# An antibody Fv against an ABM domain-containing protein

The target was an ABM domain-containing protein from Venturiales, possibly a single domain of it.

Target sequence: MSLDPNSLVYVVAQLKVAPGKLDEVLGGFTEMASKVEAGEPGCLSYQYFYNEKDGELAVFEIYKDMAAVEAHRNSEHFKEATGARSEGLFTEPPKFSILQRKGGFRRF

Starting Fv, with heavy (H:) and light (L:) chains each numbered sequentially: VH: QVHLEESGGGLVKPGGSLRLSCVASGFTFSDYDMSWIRQAPGKGLEWLSYINDEGLLISNADSMKGRFTISRDNARSSLYLQVHSLRVEDTAVYYCARNYQEGGRSYHAGDHWGQGTLVTVSS VL: QSALTQPPSASGTPGQRVTISCSGSSSKIRRYYVHWYQQLPGTAPKLLIYSNNKRPSGVPDRFSGSRSGTSASLAISGLRSEDEADYYCAAQNTFLFTSVFGTGTKVTVL

In silico complex, binder last:
Amino acid sequence: MSLDPNSLVYVVAQLKVAPGKLDEVLGGFTEMASKVEAGEPGCLSYQYFYNEKDGELAVFEIYKDMAAVEAHRNSEHFKEATGARSEGLFTEPPKFSILQRKGGFRRF
Amino acid sequence: QVHLEESGGGLVKPGGSLRLSCVASGFTFSDYDMSWIRQAPGKGLEWLSYINDEGLLISNADSMKGRFTISRDNARSSLYLQVHSLRVEDTAVYYCARNYQEGGRSYHAGDHWGQGTLVTVSS
Amino acid sequence: QSALTQPPSASGTPGQRVTISCSGSSSKIRRYYVHWYQQLPGTAPKLLIYSNNKRPSGVPDRFSGSRSGTSASLAISGLRSEDEADYYCAAQNTFLFTSVFGTGTKVTVL
């Protein structure tokens, strides 16, 4: 089945990483991405990126629909990562954007 | 001047339903996450529900058990709370609140509240 | 979710400092931002402190917030008769967009 890219749900999350906490944050995202890949077939892409100058981690996520977004947010691994394990890792509330694709291309 | 005005309260029998409304003015409504909070007479505040600026993300207090449904109409600068299967213990003043934001980040902190609409559930 | 625990009342004379505690129930409340609200009689709540210790514009600096572990505190320095009100803490989970209020504290100015 082909997926229409304009019908998918695109999410960007932006997190301000606390000073000295990057390695711990990246370790947590390694675990999160692995569990999402194994347990969330409705999540089509889950990638995270870091800007050293701003101390900001960006997560770019693609879901087949909003039900898949809700499944992610209700998952055990999401609740675990956002609970006690997140203590002291971030300095601000996350910025969370749900986006509509307006155009562009991907070579790969 | 930021203003929020709730309406739709009143007297209702147990088991009944109401639709509460909150009309916003004095700010760009579609830029803000919103919440509903209630306060029973002589009691404390109880958070009920949250909806993000686009109306796509919703969080509800466990105590609502699916009886309450939050929604918004950004074209009308309006927030709604549909309340079903009302019980005597749902008697309260219901407030809408705008969640403070800074730098595109929502703090889930009600920086402006309406004056509330009273719901009385009685036989 | 259980309400956050606050003392039911606090009092002081004009010019004194009053502190109000806010604490979570055990074990599951982690990683939250604490906000404080003032509610004058017959009115809607007003935000005093957000994100543990930040003041919105227009809130006097005699109101301050702090947090240590799972406990938070609101301090009112230079107590004035107009500070007589109910005060509520609230805790926010920033990832789940959930919130819980404290039980409330009535501040009396003697």

Nothing was tested at the bench: all structures and effects on binding are a model's predictions.

## The heavy-chain loops and CDR-L3

Our model suggested that the first variant, H:p.Leu56Trp with H:p.Arg105Glu, severely hindered recognition of the target. H:Leu56 had rested on target Ile98. H:Arg105 had formed salt bridges with target Glu56 and Glu92 and hydrogen bonds to the backbone of Gln14 and Pro93. The variant could not be placed reliably, so its contacts were unknown. Charge repulsion from the target glutamates was a plausible cause, but the bulky tryptophan could also have contributed. The starting design remained the incumbent.

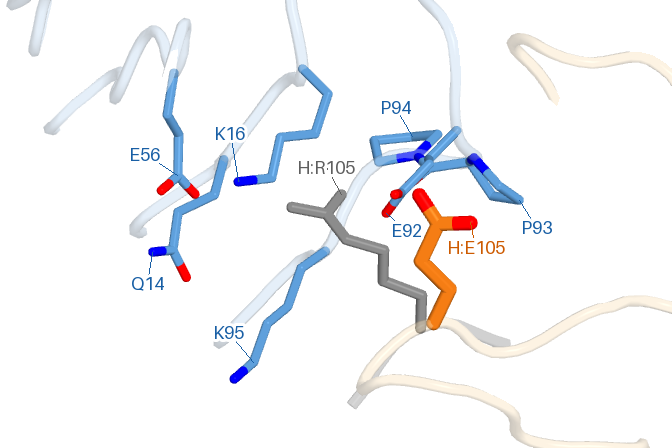
H:p.Arg105Glu laid onto the earlier design's pose near target Gln14, Glu56, Glu92 and Pro93, with the old side chain gray, the new one orange and the target blue. Throughout, dashed lines are the polar contacts of just the one model drawn; the discussion ignores those that don't recur across predictions.

Pairing L:p.Phe95Trp with L:p.Leu96Gln was predicted to be favorable. Like the phenylalanine, L:Trp95 lay against target Leu15, Thr82, Phe90 and Pro94 and made a backbone hydrogen bond to Arg73, but its larger ring also reached Phe96. L:Gln96 kept the leucine's contact with target Phe78 and added a hydrogen bond to the Arg73 backbone. Fuller nonpolar packing, the new polar contact, or both could explain the gain. This variant became the incumbent.

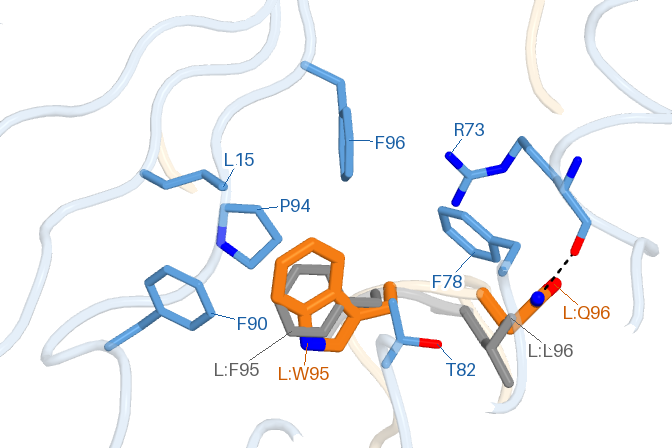
L:p.Phe95Trp and L:p.Leu96Gln among target Leu15, Arg73, Phe78, Phe90 and Phe96.

## Around target Lys95 and Glu87

Predicted affinity went down with H:p.Gly104Arg in CDR-H3. Both glycine and arginine only grazed target Lys95. Neighboring H:Arg105 lost its hydrogen bond to the target Gln14 backbone, although L:Arg31 gained a salt bridge with Glu87. Another positive charge beside a lysine was probably unwelcome, and the mutation was discarded.

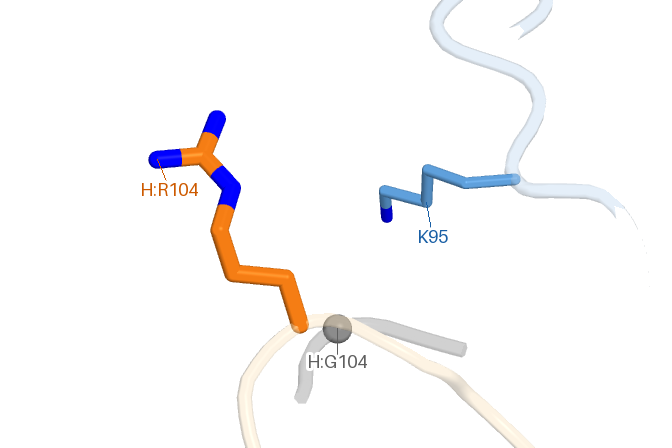
H:p.Gly104Arg beside target Lys95.

The model indicated that L:p.Arg31Gly, in CDR-L1, greatly enhanced recognition. The arginine had leaned on target Gly83, Ala84 and Glu87, whereas the glycine bonded to Glu87 through its backbone. Around it, framework residue L:Arg67 replaced L:Arg30 as the salt-bridge partner of Glu87, L:Arg30 met Ala84, and L:Asn93 gained a hydrogen bond to the Thr82 backbone. L:Trp95 lost touch with target Phe96. Removing the side chain apparently let the light chain settle more snugly against the end of the target helix. This became the new incumbent.

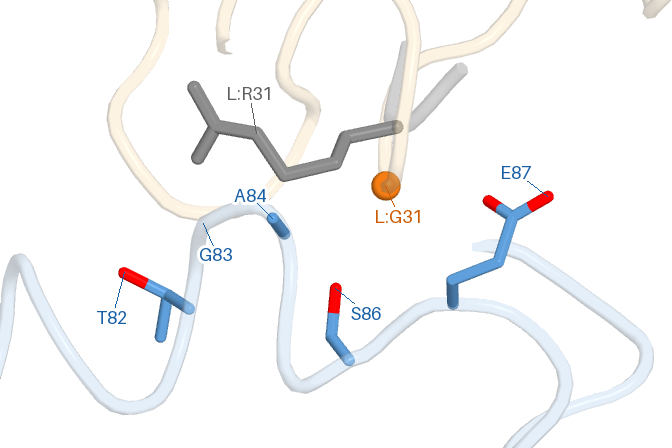
L:p.Arg31Gly near target Gly83, Ala84 and Glu87.

The combination of H:p.Asn52Val and H:p.Gly104Glu had a favorable computed effect. Position H:52, in CDR-H2, made no lasting target contact with either residue. H:Glu104 lay against target Lys95, which the glycine had only brushed, while H:Arg105 gained packing against Pro93 and moved away from the like-charged Lys16. An acid near a lysine made chemical sense, although no salt bridge appeared and an indirect effect of the valine could not be excluded. Both mutations were carried forward.

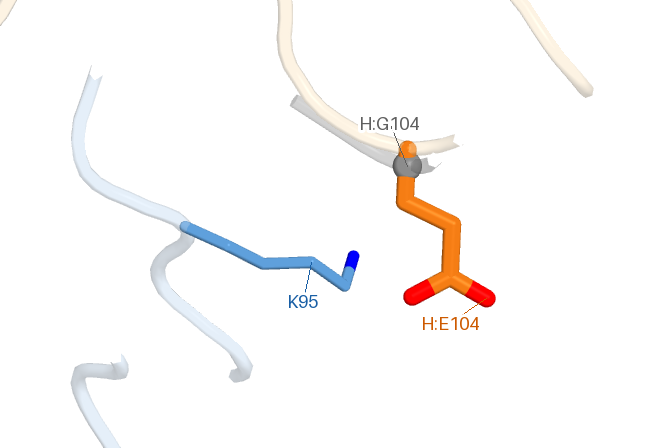
H:p.Gly104Glu beside target Lys95.

## Side-chain size in CDR-L3 and CDR-H3

Predicted affinity fell for the L:p.Trp95Tyr variant. In the incumbent, the tryptophan was again touching target Phe96. Tyrosine preserved the other contacts, including the backbone hydrogen bond to Arg73, but did not reach that residue. Phenylalanine had also fallen short of it, suggesting that this largely nonpolar site suited the bigger ring. Tryptophan was retained.

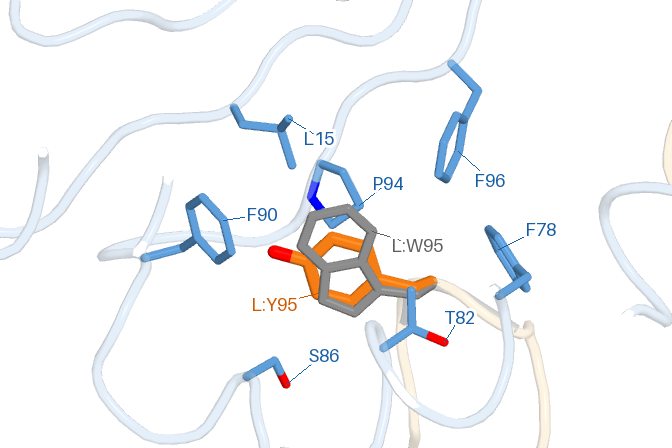
L:p.Trp95Tyr among target Leu15, Phe90, Pro94 and Phe96.

Our model suggested that L:p.Phe97Tyr had little effect on recognition. The phenylalanine lay against target Arg73 and Phe96, and the tyrosine against Arg73 alone. The added hydroxyl found no hydrogen-bond partner on the target, and the lost contact seemed to cost little. The incumbent stood.

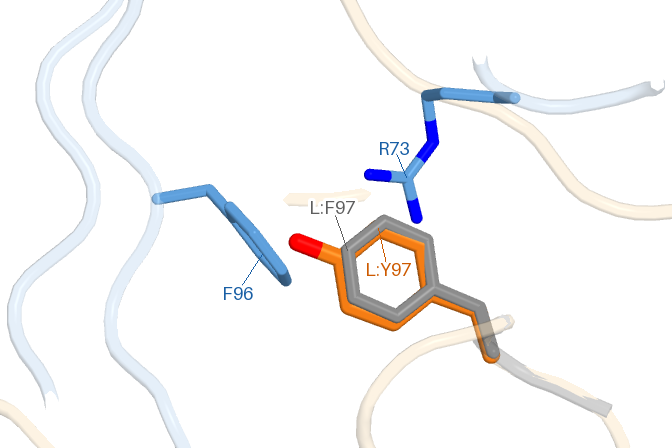
L:p.Phe97Tyr near target Arg73 and Phe96.

Shortening the CDR-H3 acid with H:p.Glu104Asp was computed to be roughly neutral. Aspartate rested on target Lys95 just as glutamate had. Together with the arginine variant, this suggested that charge mattered more here than exact length. Glutamate stayed.

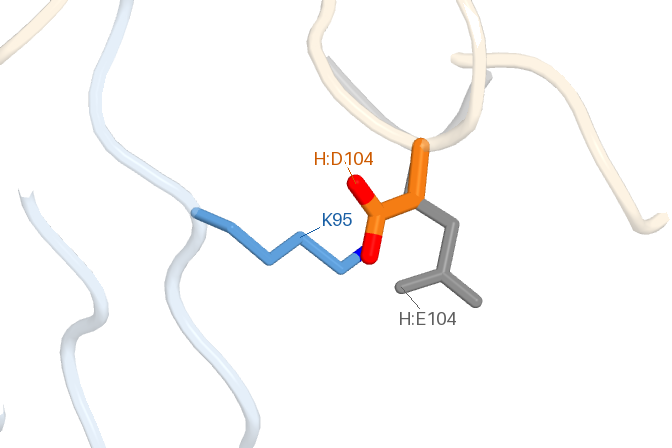
H:p.Glu104Asp beside target Lys95.

Predicted affinity dropped sharply when H:p.Tyr107Val was combined with L:p.Phe97Val. H:Tyr107 had covered target Pro93, but the valine made no persistent contact. L:Val97 only skimmed target Arg73 and missed Phe96. H:Glu104 also left Lys95 and H:Arg105 lost its packing against Pro93, while H:Leu57 picked up Arg73. Two short, branched side chains probably could not replace the broad surfaces of two rings, but their shares of the loss were unresolved. Neither was kept.

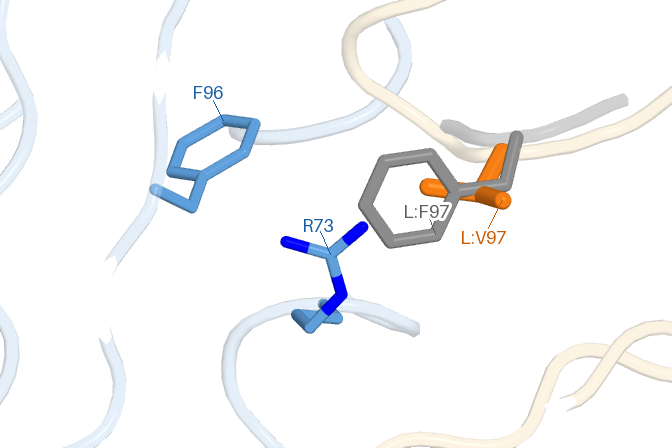
L:p.Phe97Val near target Arg73 and Phe96.

## Neighbors of the main contacts

According to the model, H:p.Ser106Arg with L:p.Ser26Asp strongly hindered recognition. H:Ser106 had just brushed target Pro93, whereas the arginine lay against Phe96 and hydrogen-bonded to its backbone. Position L:26 stayed in marginal contact with target Ala84. H:Leu57 gained contacts with Arg73 and Phe96, and H:Arg105 lost its packing against Gln14. These changes, mostly gains, did not explain so large a setback. The variant was dropped.

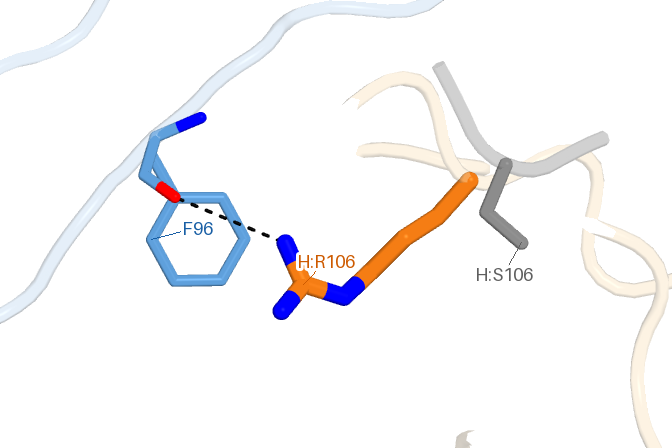
H:p.Ser106Arg beside target Phe96.

The single CDR-L3 mutation L:p.Asn93Thr was predicted to be highly unfavorable. The asparagine had hydrogen-bonded to the backbone of target Thr82, which the threonine scarcely reached. New contacts between H:Leu57 and target Arg73, and a salt bridge between L:Arg30 and Glu87, did not compensate. Threonine can also donate a hydrogen bond, so the reach and geometry of the amide were probably what counted. Asparagine was retained.

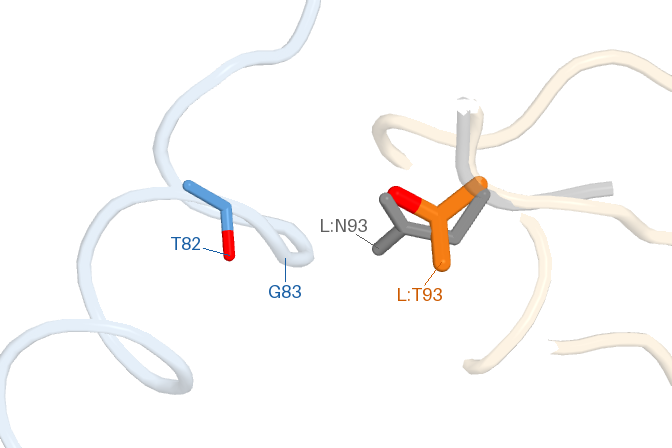
L:p.Asn93Thr near target Thr82 and Gly83.

Predicted affinity went down for the variant carrying H:p.Ser106Asp and L:p.Phe97Gly. Like the serine, H:Asp106 made only glancing contact with target Pro93. L:Gly97 gave up the ring's contacts with Arg73 and Phe96. H:Leu57 again met Arg73, and H:Arg105 lost its packing against Gln14. The missing ring was the more visible change, but the added charge could also have mattered. The incumbent was unchanged.

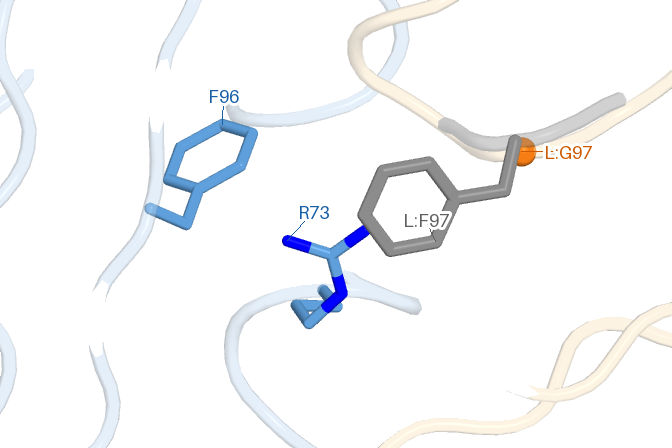
L:p.Phe97Gly near target Arg73 and Phe96.

Our model suggested that H:p.Tyr107Thr together with L:p.Arg30Gly hindered recognition. H:Thr107 lost the tyrosine's contact with target Pro93, and H:Arg105 no longer lay against Glu92 or Pro93. L:Arg30 had rested on target Ala84 and Glu87, which the glycine merely skirted. Both smaller replacements for H:Tyr107 had now coincided with looser packing by H:Arg105, hinting that the ring supported its neighbor, though neither was tested alone. The pair was set aside.

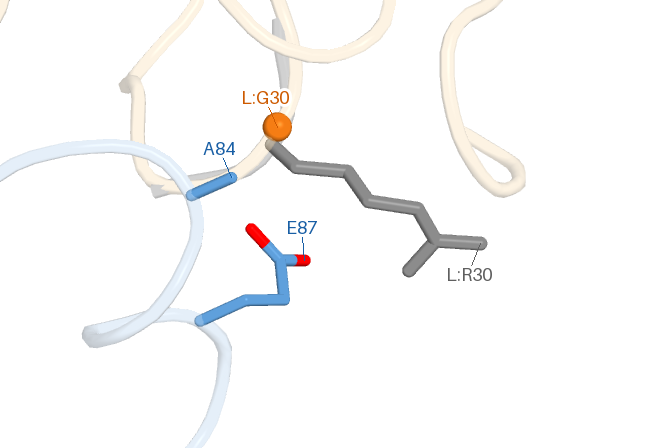
L:p.Arg30Gly near target Ala84 and Glu87.

## The light chain along the target helices

The computed effect of L:p.Phe97Leu was negligible. Leucine lost the contact with target Phe96 and only grazed Arg73, which H:Leu57 now touched. An aromatic ring therefore seemed dispensable here, which cautioned against blaming the earlier valine and glycine results on this position alone. Phenylalanine remained in the incumbent.

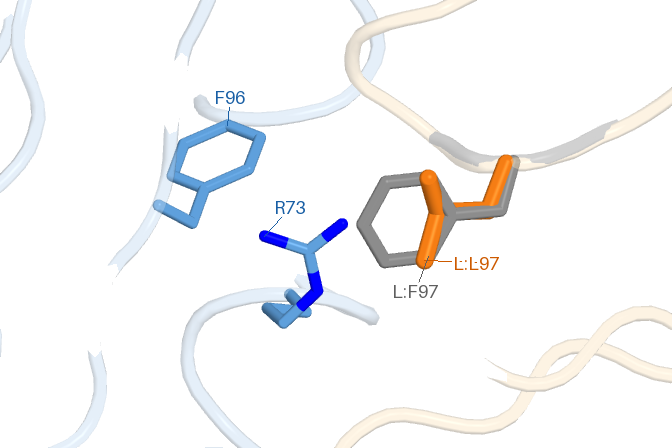
L:p.Phe97Leu near target Arg73 and Phe96.

Predicted affinity decreased with L:p.Gly31Val. The backbone hydrogen bond to target Glu87 disappeared, and valine made no stable contact in return, although L:Arg30 regained its salt bridge with Glu87. Glycine had now outperformed both a long, charged residue and a short, nonpolar one, perhaps because it allowed a closer approach or a particular backbone shape. It was kept.

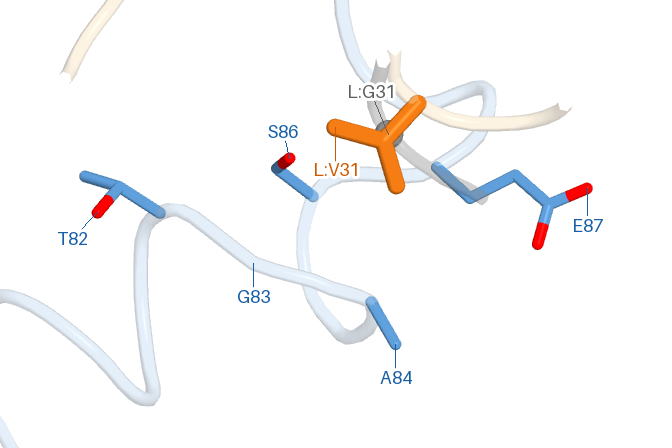
L:p.Gly31Val near target Gly83, Ala84 and Glu87.

The model indicated that L:p.Ser26Phe with L:p.Gln96Val greatly hindered recognition. L:Phe26 lost the serine's faint contact with target Ala84. In the incumbent, L:Gln96 by now lay against target Phe78 and Lys79 and hydrogen-bonded to Thr82 and the Lys79 backbone. Valine kept only the Phe78 contact, while H:Leu57 gained one with Arg73. Losing the amide's hydrogen bonds was the likeliest cause, although the phenylalanine could have added to the damage. Neither mutation was adopted.

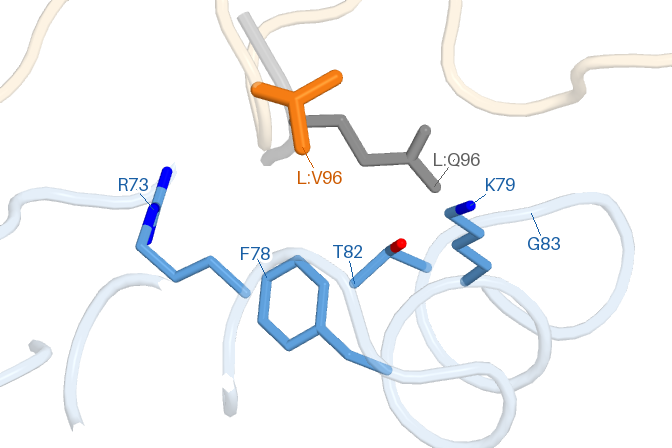
L:p.Gln96Val near target Phe78, Lys79 and Thr82.

## The interface as a whole

The best design was the fifth variant, carrying H:p.Asn52Val, H:p.Gly104Glu, L:p.Arg31Gly, L:p.Phe95Trp and L:p.Leu96Gln. It was predicted to bind far better than the starting design, and its interface was modelled with confidence.

Final sequence: VH: QVHLEESGGGLVKPGGSLRLSCVASGFTFSDYDMSWIRQAPGKGLEWLSYIVDEGLLISNADSMKGRFTISRDNARSSLYLQVHSLRVEDTAVYYCARNYQEGERSYHAGDHWGQGTLVTVSS VL: QSALTQPPSASGTPGQRVTISCSGSSSKIRGYYVHWYQQLPGTAPKLLIYSNNKRPSGVPDRFSGSRSGTSASLAISGLRSEDEADYYCAAQNTWQFTSVFGTGTKVTVL

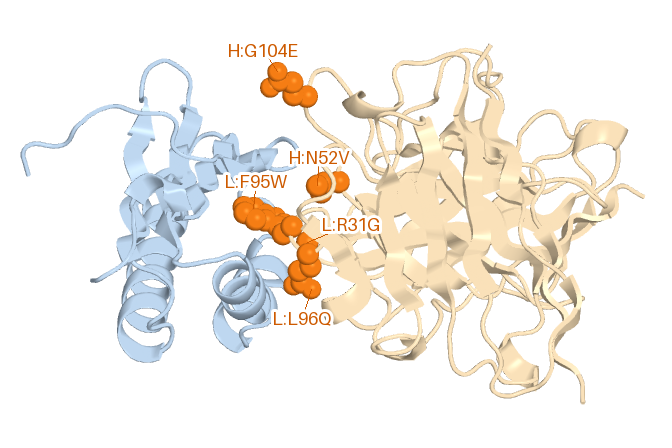
The final complex, with the target pale blue, the binder pale orange and side chains that differ from the start as orange spheres.

The predictions favored a light chain fitted closely to the target's helical face. They preferred tryptophan at L:95, in the site lined by target Leu15, Phe90, Pro94 and Phe96, and asparagine at L:93, bonding to the Thr82 backbone. Glycine at L:31 allowed a backbone bond to Glu87, with L:Arg67 supplying a salt bridge. Glutamine at L:96 appeared to suit Phe78, Lys79 and Thr82, though it was only assessed in double mutants. Position L:97 accepted phenylalanine, tyrosine or leucine.

On the heavy chain, the predictions favored an acid of either length at H:104, beside target Lys95. With evidence only from double mutants, they also supported keeping H:Arg105 against Glu92, H:Tyr107 over Pro93 and H:Leu56 on Ile98.

The clearest changes to avoid were arginine at H:104, arginine or valine at L:31, threonine at L:93 and tyrosine at L:95. Charge reversal at H:105, charged residues at H:106 and small residues at H:107 were also suspect, although each had been accompanied by a second mutation.